Editing a nanobody against a bacterial HEPN protein

The nanobody covers a surface where both ends of a bacterial HEPN protein lie near a helix from the middle of its chain. The patch mixes leucines and a phenylalanine with charged side chains and exposed backbone.

Target sequence: MKEKLYMLNKGLIKFKEWQEKAEEDMQSGHILIKHGGAPASIAFHAQQVAEKYLKGFIVFHGKSFEKTHHLDELINECKKVDNSFEDFADEIAMLDDYYIEARYPVDIKEDISLEEATEALEKSTKIRDFVLSKIENS

Starting nanobody: EVQLVESGGGLVQPGGSLRLSCAASGGTFIIVYMGWFRQAPGKEREFVAAIHMFSGDTAYADSVKGRFTISADNSKNTAYLQMNSLKPEDTAVYYCAKLALLTPTDWGQGTLVTVSS

Modelled complex:
């Protein structure tokens, strides 16, 4: 049976690839919190957790996405499959600002507090848990 | 909990056709994989076909490949099994299943298909 079903495994395999990368960001965020790391770095990892889990959800459902780091674009694709992603508008709005593509020091967002960064990781965890619940029960 | 209701079973002559339907209702999660299994008298339940409800990717048991076609209408949470060129050995109770991560987690009550002269 497993061998006959392997063609159906593609979505799950791709999801697990994204999940693995997202969990690296989750671990990095927690390590930085524990050891007093830069709040901007913590918040960046929080954004990356959400981005990668949303991308994983999309590919699990046999869909593609535009190359983007914008969470509002990714969640709009997720809502086409499951409208309950609408409940995460506040989390997405917060996290969407934390993506960093800095080439120069002036590009770095430096006004993020540790409290804000910790909250960002908590909100990204809510998105992770929601996606995992949907995948595991799909 | 997900409720699965099969329909379309019946008595058909060898070489004939039947179309089974499985409508899913209830539950709190999107259904991504649905499948058909069958159980002949005195035998274990065996895999027939499965489909990814969104991508349309399918898998079939070797014994039905080329004769059976699984399809889906995810707007209705419904999977269909078109069975053509039926043989007496296809006689069984056909069960619809919801698959979670390609493992059956919920079953319908079954619909009987009898292929006989």
């Amino acid at each position: 049976m497993k061998e006959k079903l392997y063609m159906l495994n593609k979505g799950l395999i791709k999801f697990k690839e994204w999940q693995e990368k997202a969990e690296e960001d989750m671990q990095s965020g927690h390590i930085l919190i524990k050891h007093g790391g830069a709040p901007a770095s913590i918040a960046f990892h929080a954004q990356q957790v959400a981005e990668k889990y949303l991308k994983g959800f999309i590919v699990f459902h046999g869909k593609s996405f535009e190359k983007t780091h914008h969470l509002d674009e990714l969640i709009n694709e997720c809502k086409k499959v499951d409208n309950s992603f609408e409940d995460f508008a506040d989390e997405i709005a917060m996290l969407d600002d934390y993506y960093i593509e800095a080439r120069y020091p002036v590009d770095i967002k430096e006004d993020i507090s540790l409290e804000e960064a910790t909250e960002a990781l908590e909100k990204s965890t809510k998105i992770r848990d929601f996606v995992l619940s949907k995948i595991e029960n799909s | 909990e997900v409720q699965l209701v099969e329909s379309g079973g019946g008595l058909v002559q060898p070489g004939g056709s039947l179309r089974l339907s499985c409508a899913a209702s209830g539950g709190t999660f999107i259904i991504v994989y649905m499948g058909w299994f069958r159980q002949a008298p005195g035998k274990e339940r065996e895999f027939v076909a499965a489909i990814h409800m969104f991508s349309g990717d399918t898998a079939y048991a070797d014994s039905v490949k080329g004769r059976f076609t699984i399809s889906a209408d995810n707007s209705k949470n419904t999977a269909y099994l078109q069975m053509n060129s039926l043989k007496p050995e296809d006689t069984a109770v056909y069960y619809c299943a919801k698959l979670a991560l390609l493992t059956p987690t919920d079953w319908g009550q079954g619909t009987l298909v009898t292929v006989s002269s």

Numbering runs sequentially along each chain, without an antibody scheme. Every structure and outcome here comes from computer prediction, with no laboratory measurement behind it. Each design is made from and compared with the template, the best design so far.

What does Lys98Val do in the nanobody's CDR3 loop?

Prediction: The modelled interaction gets weaker. Lys98 hydrogen-bonds to the backbone of target Asn137, which valine's side chain cannot do. That loss may be the cause, though the new complex is too uncertain to inspect.

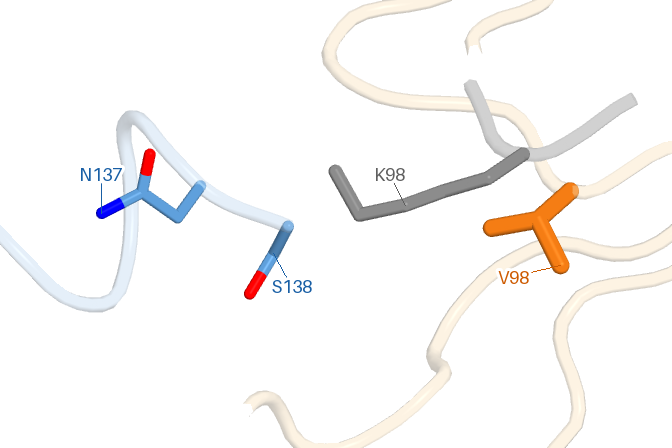
Lys98Val near target Asn137 and Ser138, with the old side chain gray, the new one orange and target residues blue. Only one of the repeated predictions is pictured each time, with dashes for its possible hydrogen bonds; the text counts only contacts that most of the models share.

How do Asp57Thr and Ala59Trp fare together in CDR2?

Prediction: This design is predicted to bind far worse. Asp57 forms a salt bridge with target Lys10, and Ala59 sits against target Leu5 and Leu8. The variant has no reliable placement, and either lost charge or added bulk could be responsible.

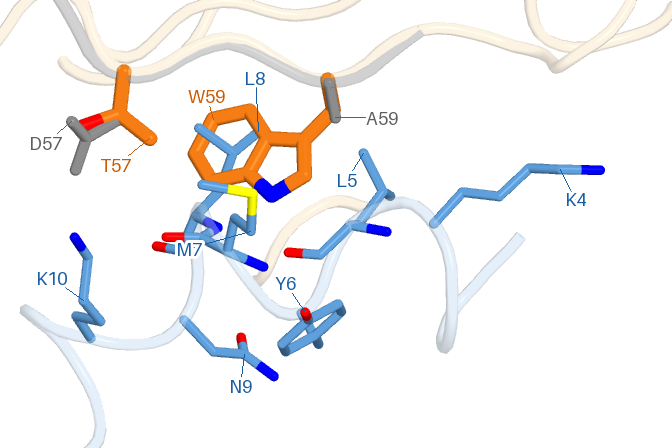
Asp57Thr and Ala59Trp laid onto the template's pose, near target Leu5, Leu8 and Lys10.

What follows from Val32Thr in CDR1 with Ala100His in CDR3?

Prediction: The modelled interaction gets much weaker. Val32 rests against target Phe60 and Ser138, while Ala100 only grazes the target's last residues. Threonine makes a nonpolar contact more polar and histidine adds a ring, but no dependable structure emerges and their effects cannot be separated.

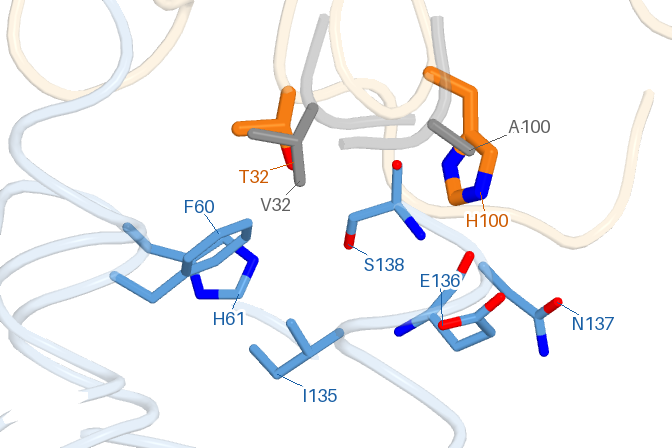
Val32Thr and Ala100His near target Phe60, Asn137 and Ser138.

What happens with His52Asn in CDR2?

Prediction: Predicted binding is far worse. His52 hydrogen-bonds to the backbone of target Phe60 and leans on target His61. Asparagine can also form hydrogen bonds, so the ring's reach and shape probably matter, although the variant's contacts are unresolved.

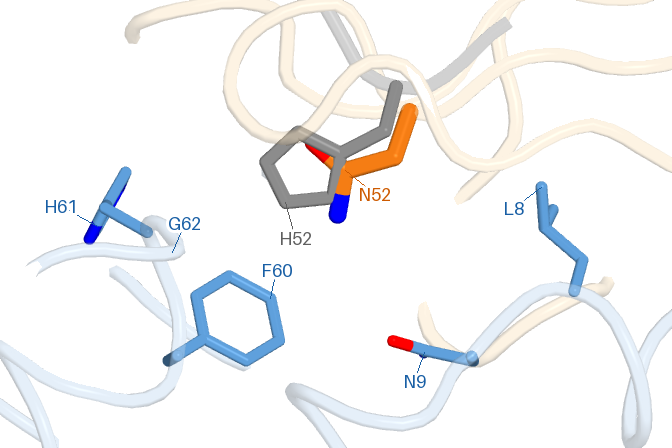
His52Asn near target Phe60 and His61.

What do Leu99Asn and Leu101Trp do in CDR3?

Prediction: Together they greatly weaken the modelled interaction. Leu99 brushes target Ser138, and Leu101 lies against target Leu12, Ile135 and Glu136. A polar amide or a bulky ring might disturb the loop, but the complex is too uncertain to say which.

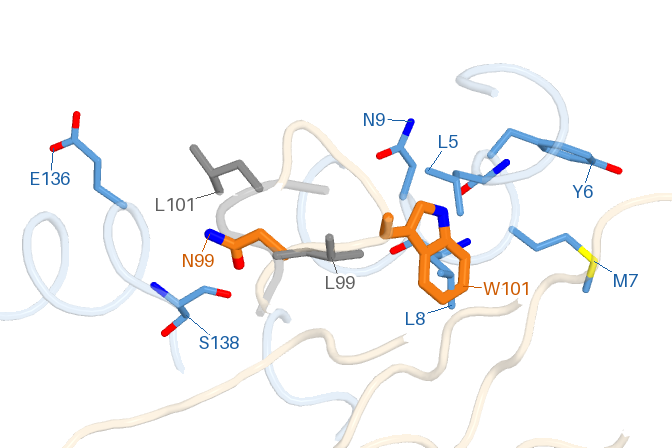
Leu99Asn and Leu101Trp laid onto the template's pose, near target Leu8, Glu136 and Ser138.

How does Asp57Ser fare in CDR2?

Prediction: The design is predicted to bind far worse, and it has no settled position on the target. Neutral serine cannot replace the salt bridge to target Lys10. Threonine lacks that charge too, so this template appears to depend on the aspartate.

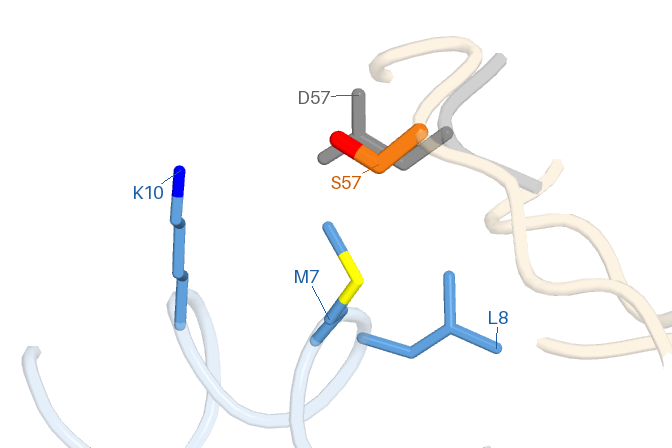
Asp57Ser near target Met7, Leu8 and Lys10.

What comes of Leu102Met in CDR3?

Prediction: The modelled interaction weakens. Leu102 nestles against target Leu5, Leu8 and Asn9. Methionine is also hydrophobic but more flexible, so leucine's branched shape may fit this helix better. The new contacts cannot be read reliably.

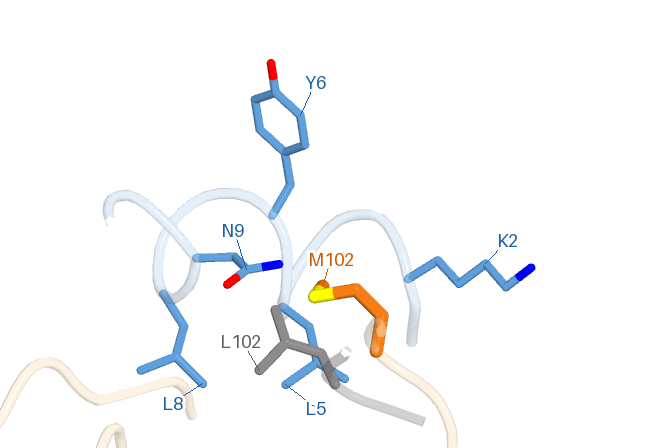
Leu102Met near target Leu5, Leu8 and Asn9.

What happens with Leu101Arg in CDR3?

Prediction: This design is predicted to bind better and becomes the template. Leucine's packing against target Leu12, Ile135 and Glu136 gives way to a hydrogen bond between the backbones of Arg101 and target Ser138. Nanobody Tyr33 gains contact with Ser138, while Leu102 loses target Asn9. Since the new bond uses backbone atoms, arginine may help by letting the loop settle differently.

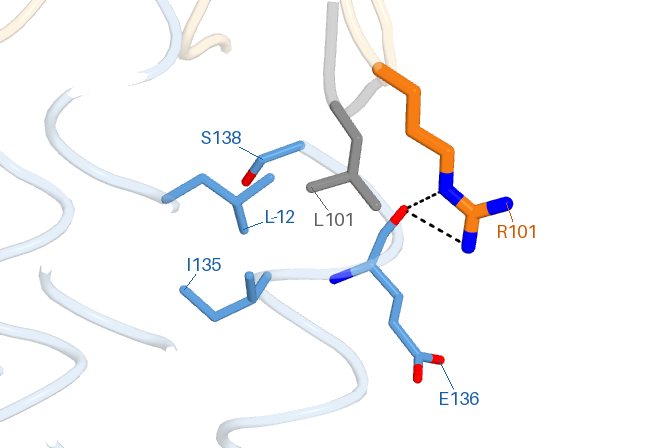
Leu101Arg near target Leu12, Ile135, Glu136 and Ser138.

What does Ala59Pro do in CDR2?

Prediction: The modelled interaction gets much weaker, leaving no trustworthy arrangement. Ala59 fits against target Leu5 and Leu8. Proline is fairly small, but it restricts the backbone and removes its amide hydrogen, which may distort this contact.

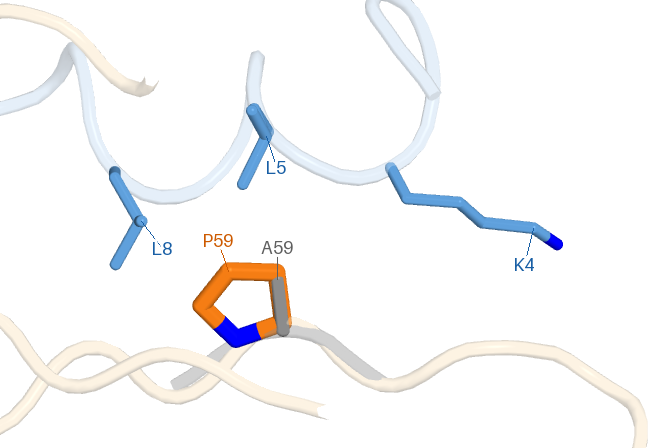
Ala59Pro laid onto the template's pose, near target Lys4, Leu5 and Leu8.

How do Val32Ile in CDR1 and Leu99Phe in CDR3 fare together?

Prediction: The pair is predicted to bind far worse. Val32 touches target Phe60 and Ser138, and Leu99 just reaches Ser138. Both replacements are larger, so crowding is plausible, but the variant cannot be placed reliably and neither edit is tested alone.

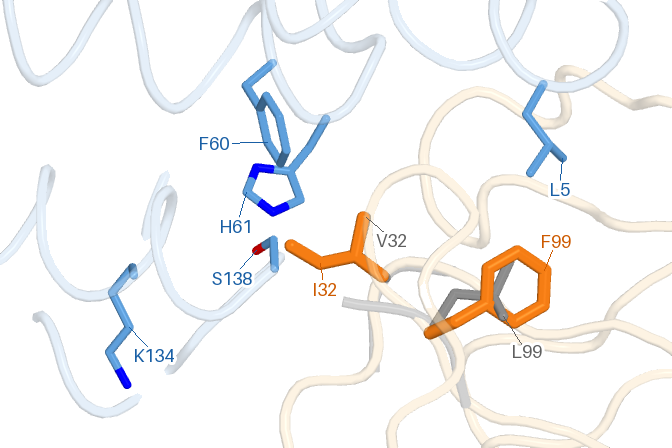
Val32Ile and Leu99Phe laid onto the template's pose, near target Phe60 and Ser138.

What follows from Ala100Pro in CDR3?

Prediction: The modelled interaction gets weaker. Proline presses against target Asn137, which alanine only skims. Nanobody Phe29 gains contact with target Lys134, Leu102 regains Asn9, and Val32 forms a backbone hydrogen bond with Ser138. However, Tyr33 and Arg101 lose their links to Ser138, and these losses may outweigh the gains.

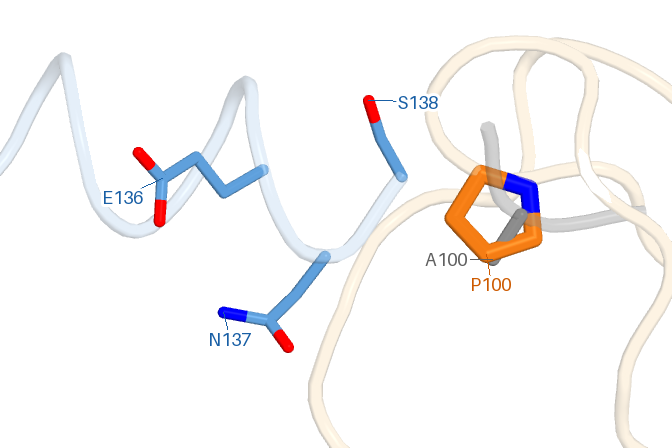
Ala100Pro near target Glu136, Asn137 and Ser138.

What comes of Ala59Tyr in CDR2?

Prediction: Predicted binding is far worse, with no clear docking position. The ring probably cannot fit where alanine meets target Leu5 and Leu8. Taken with the tryptophan and proline designs, this suggests the position needs a small side chain and an ordinary backbone.

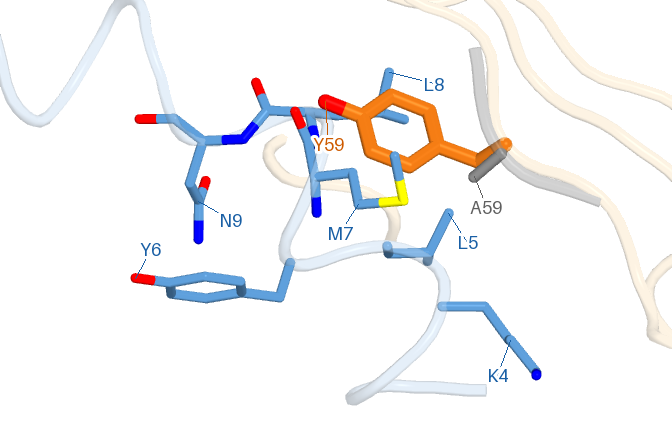
Ala59Tyr laid onto the template's pose, near target Lys4, Leu5 and Leu8.

What happens with Tyr33Pro in CDR1?

Prediction: The modelled interaction weakens sharply. Tyr33 hydrogen-bonds to the backbone of target Leu8 and touches both Leu8 and Ser138, linking the target's two ends. Proline lacks the reach and the hydroxyl, and may also bend the loop, though the resulting complex is uncertain.

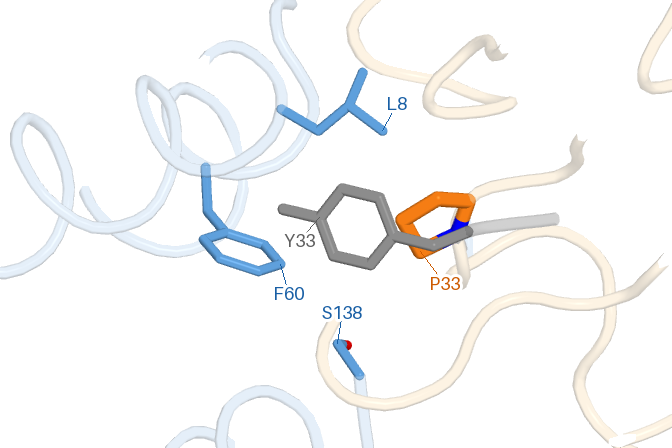
Tyr33Pro near target Leu8, Phe60 and Ser138.

What do Phe29Asp and Ile30Pro do in CDR1?

Prediction: The modelled interaction gets stronger, and both edits enter the template. Phe29 by now hardly reaches target Asn137, whereas Asp29 forms a salt bridge with target Lys134, despite lying near the like charge of target Asp82. Pro30 keeps isoleucine's contact with Asp82. The salt bridge and a stiffer loop could each help, but neither edit is isolated.

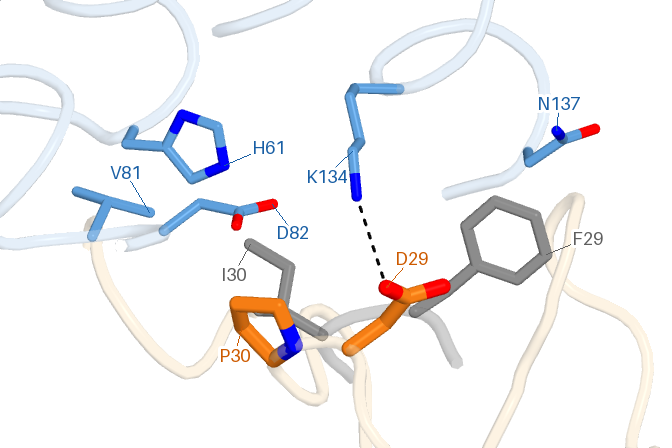
Phe29Asp and Ile30Pro near target Asp82, Lys134 and Asn137.

How does Phe54Gln fare in CDR2?

Prediction: It is predicted to bind far worse. Phe54 lies against target His61 and Val81, while glutamine keeps only His61. A polar, flexible side chain is probably a poor substitute for a flat hydrophobic ring here.

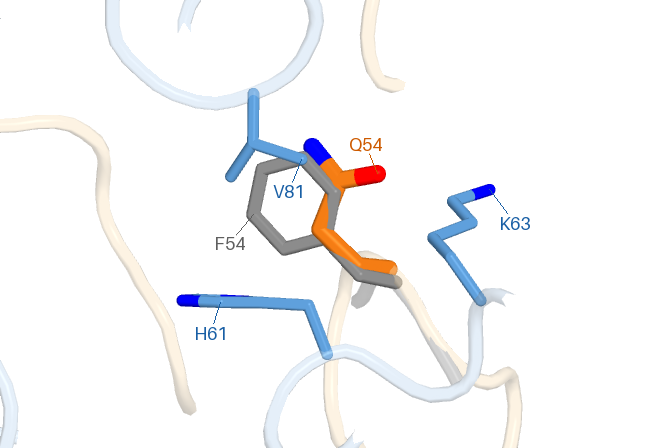
Phe54Gln near target His61, Lys63 and Val81.

What follows from Ala100Leu in CDR3?

Prediction: Predicted binding gets better, and the edit joins the template. Alanine's glancing contact with target Asn137 and Ser138 becomes close packing. Leucine seems to fill the space without the backbone constraint that proline imposes.

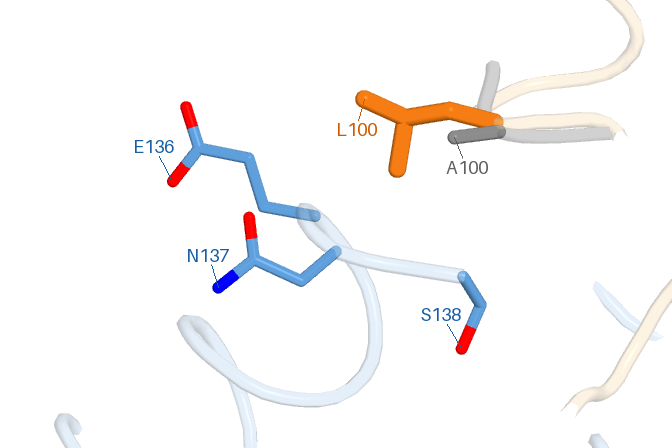
Ala100Leu near target Glu136, Asn137 and Ser138.

The best design overall carries Phe29Asp, Ile30Pro, Ala100Leu and Leu101Arg. It is predicted to bind far better than the starting nanobody, with a confidently modelled interface.

Final nanobody: EVQLVESGGGLVQPGGSLRLSCAASGGTDPIVYMGWFRQAPGKEREFVAAIHMFSGDTAYADSVKGRFTISADNSKNTAYLQMNSLKPEDTAVYYCAKLLRLTPTDWGQGTLVTVSS

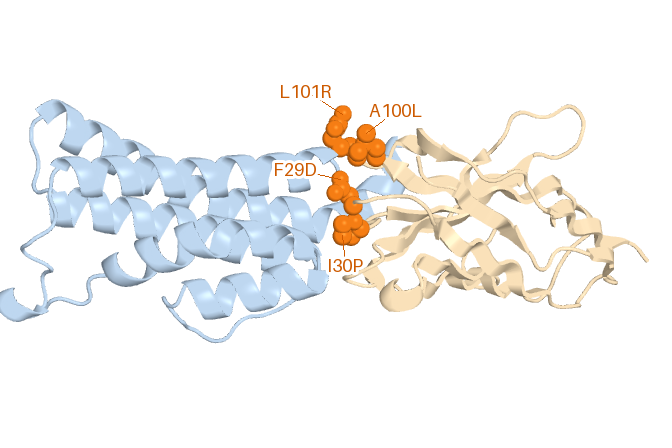
The final complex, with the target pale blue, the nanobody pale orange and side chains that differ from the start as orange spheres.

The predictions favor a close hydrophobic fit over the target's first helix, with a small Ala59 and a branched Leu102 against target Leu5 and Leu8. Framework Phe37 and Phe47 also cover this end, and Asp62 pairs with target Lys4, though none of these three is edited. Rings are favored at Tyr33, His52 and Phe54: the first two hydrogen-bond to target backbone, and the third spans target His61 and Val81.

At the target's far end, the predictions favor Lys98, leucine at 100 for packing, and Arg101, which finally hydrogen-bonds to the backbones of target Glu136 and Ser138. Asp29, facing target Lys134, is favored together with Pro30. Asp57 is worth keeping, although its salt bridge to target Lys10 is not seen in the final model.

The predictions argue against bulk at nanobody position 59, proline at 33, 59 or 100, and polar amides in place of the rings at 52 and 54. Val32 and Leu99 are safest left alone, though they are only ever changed alongside another edit.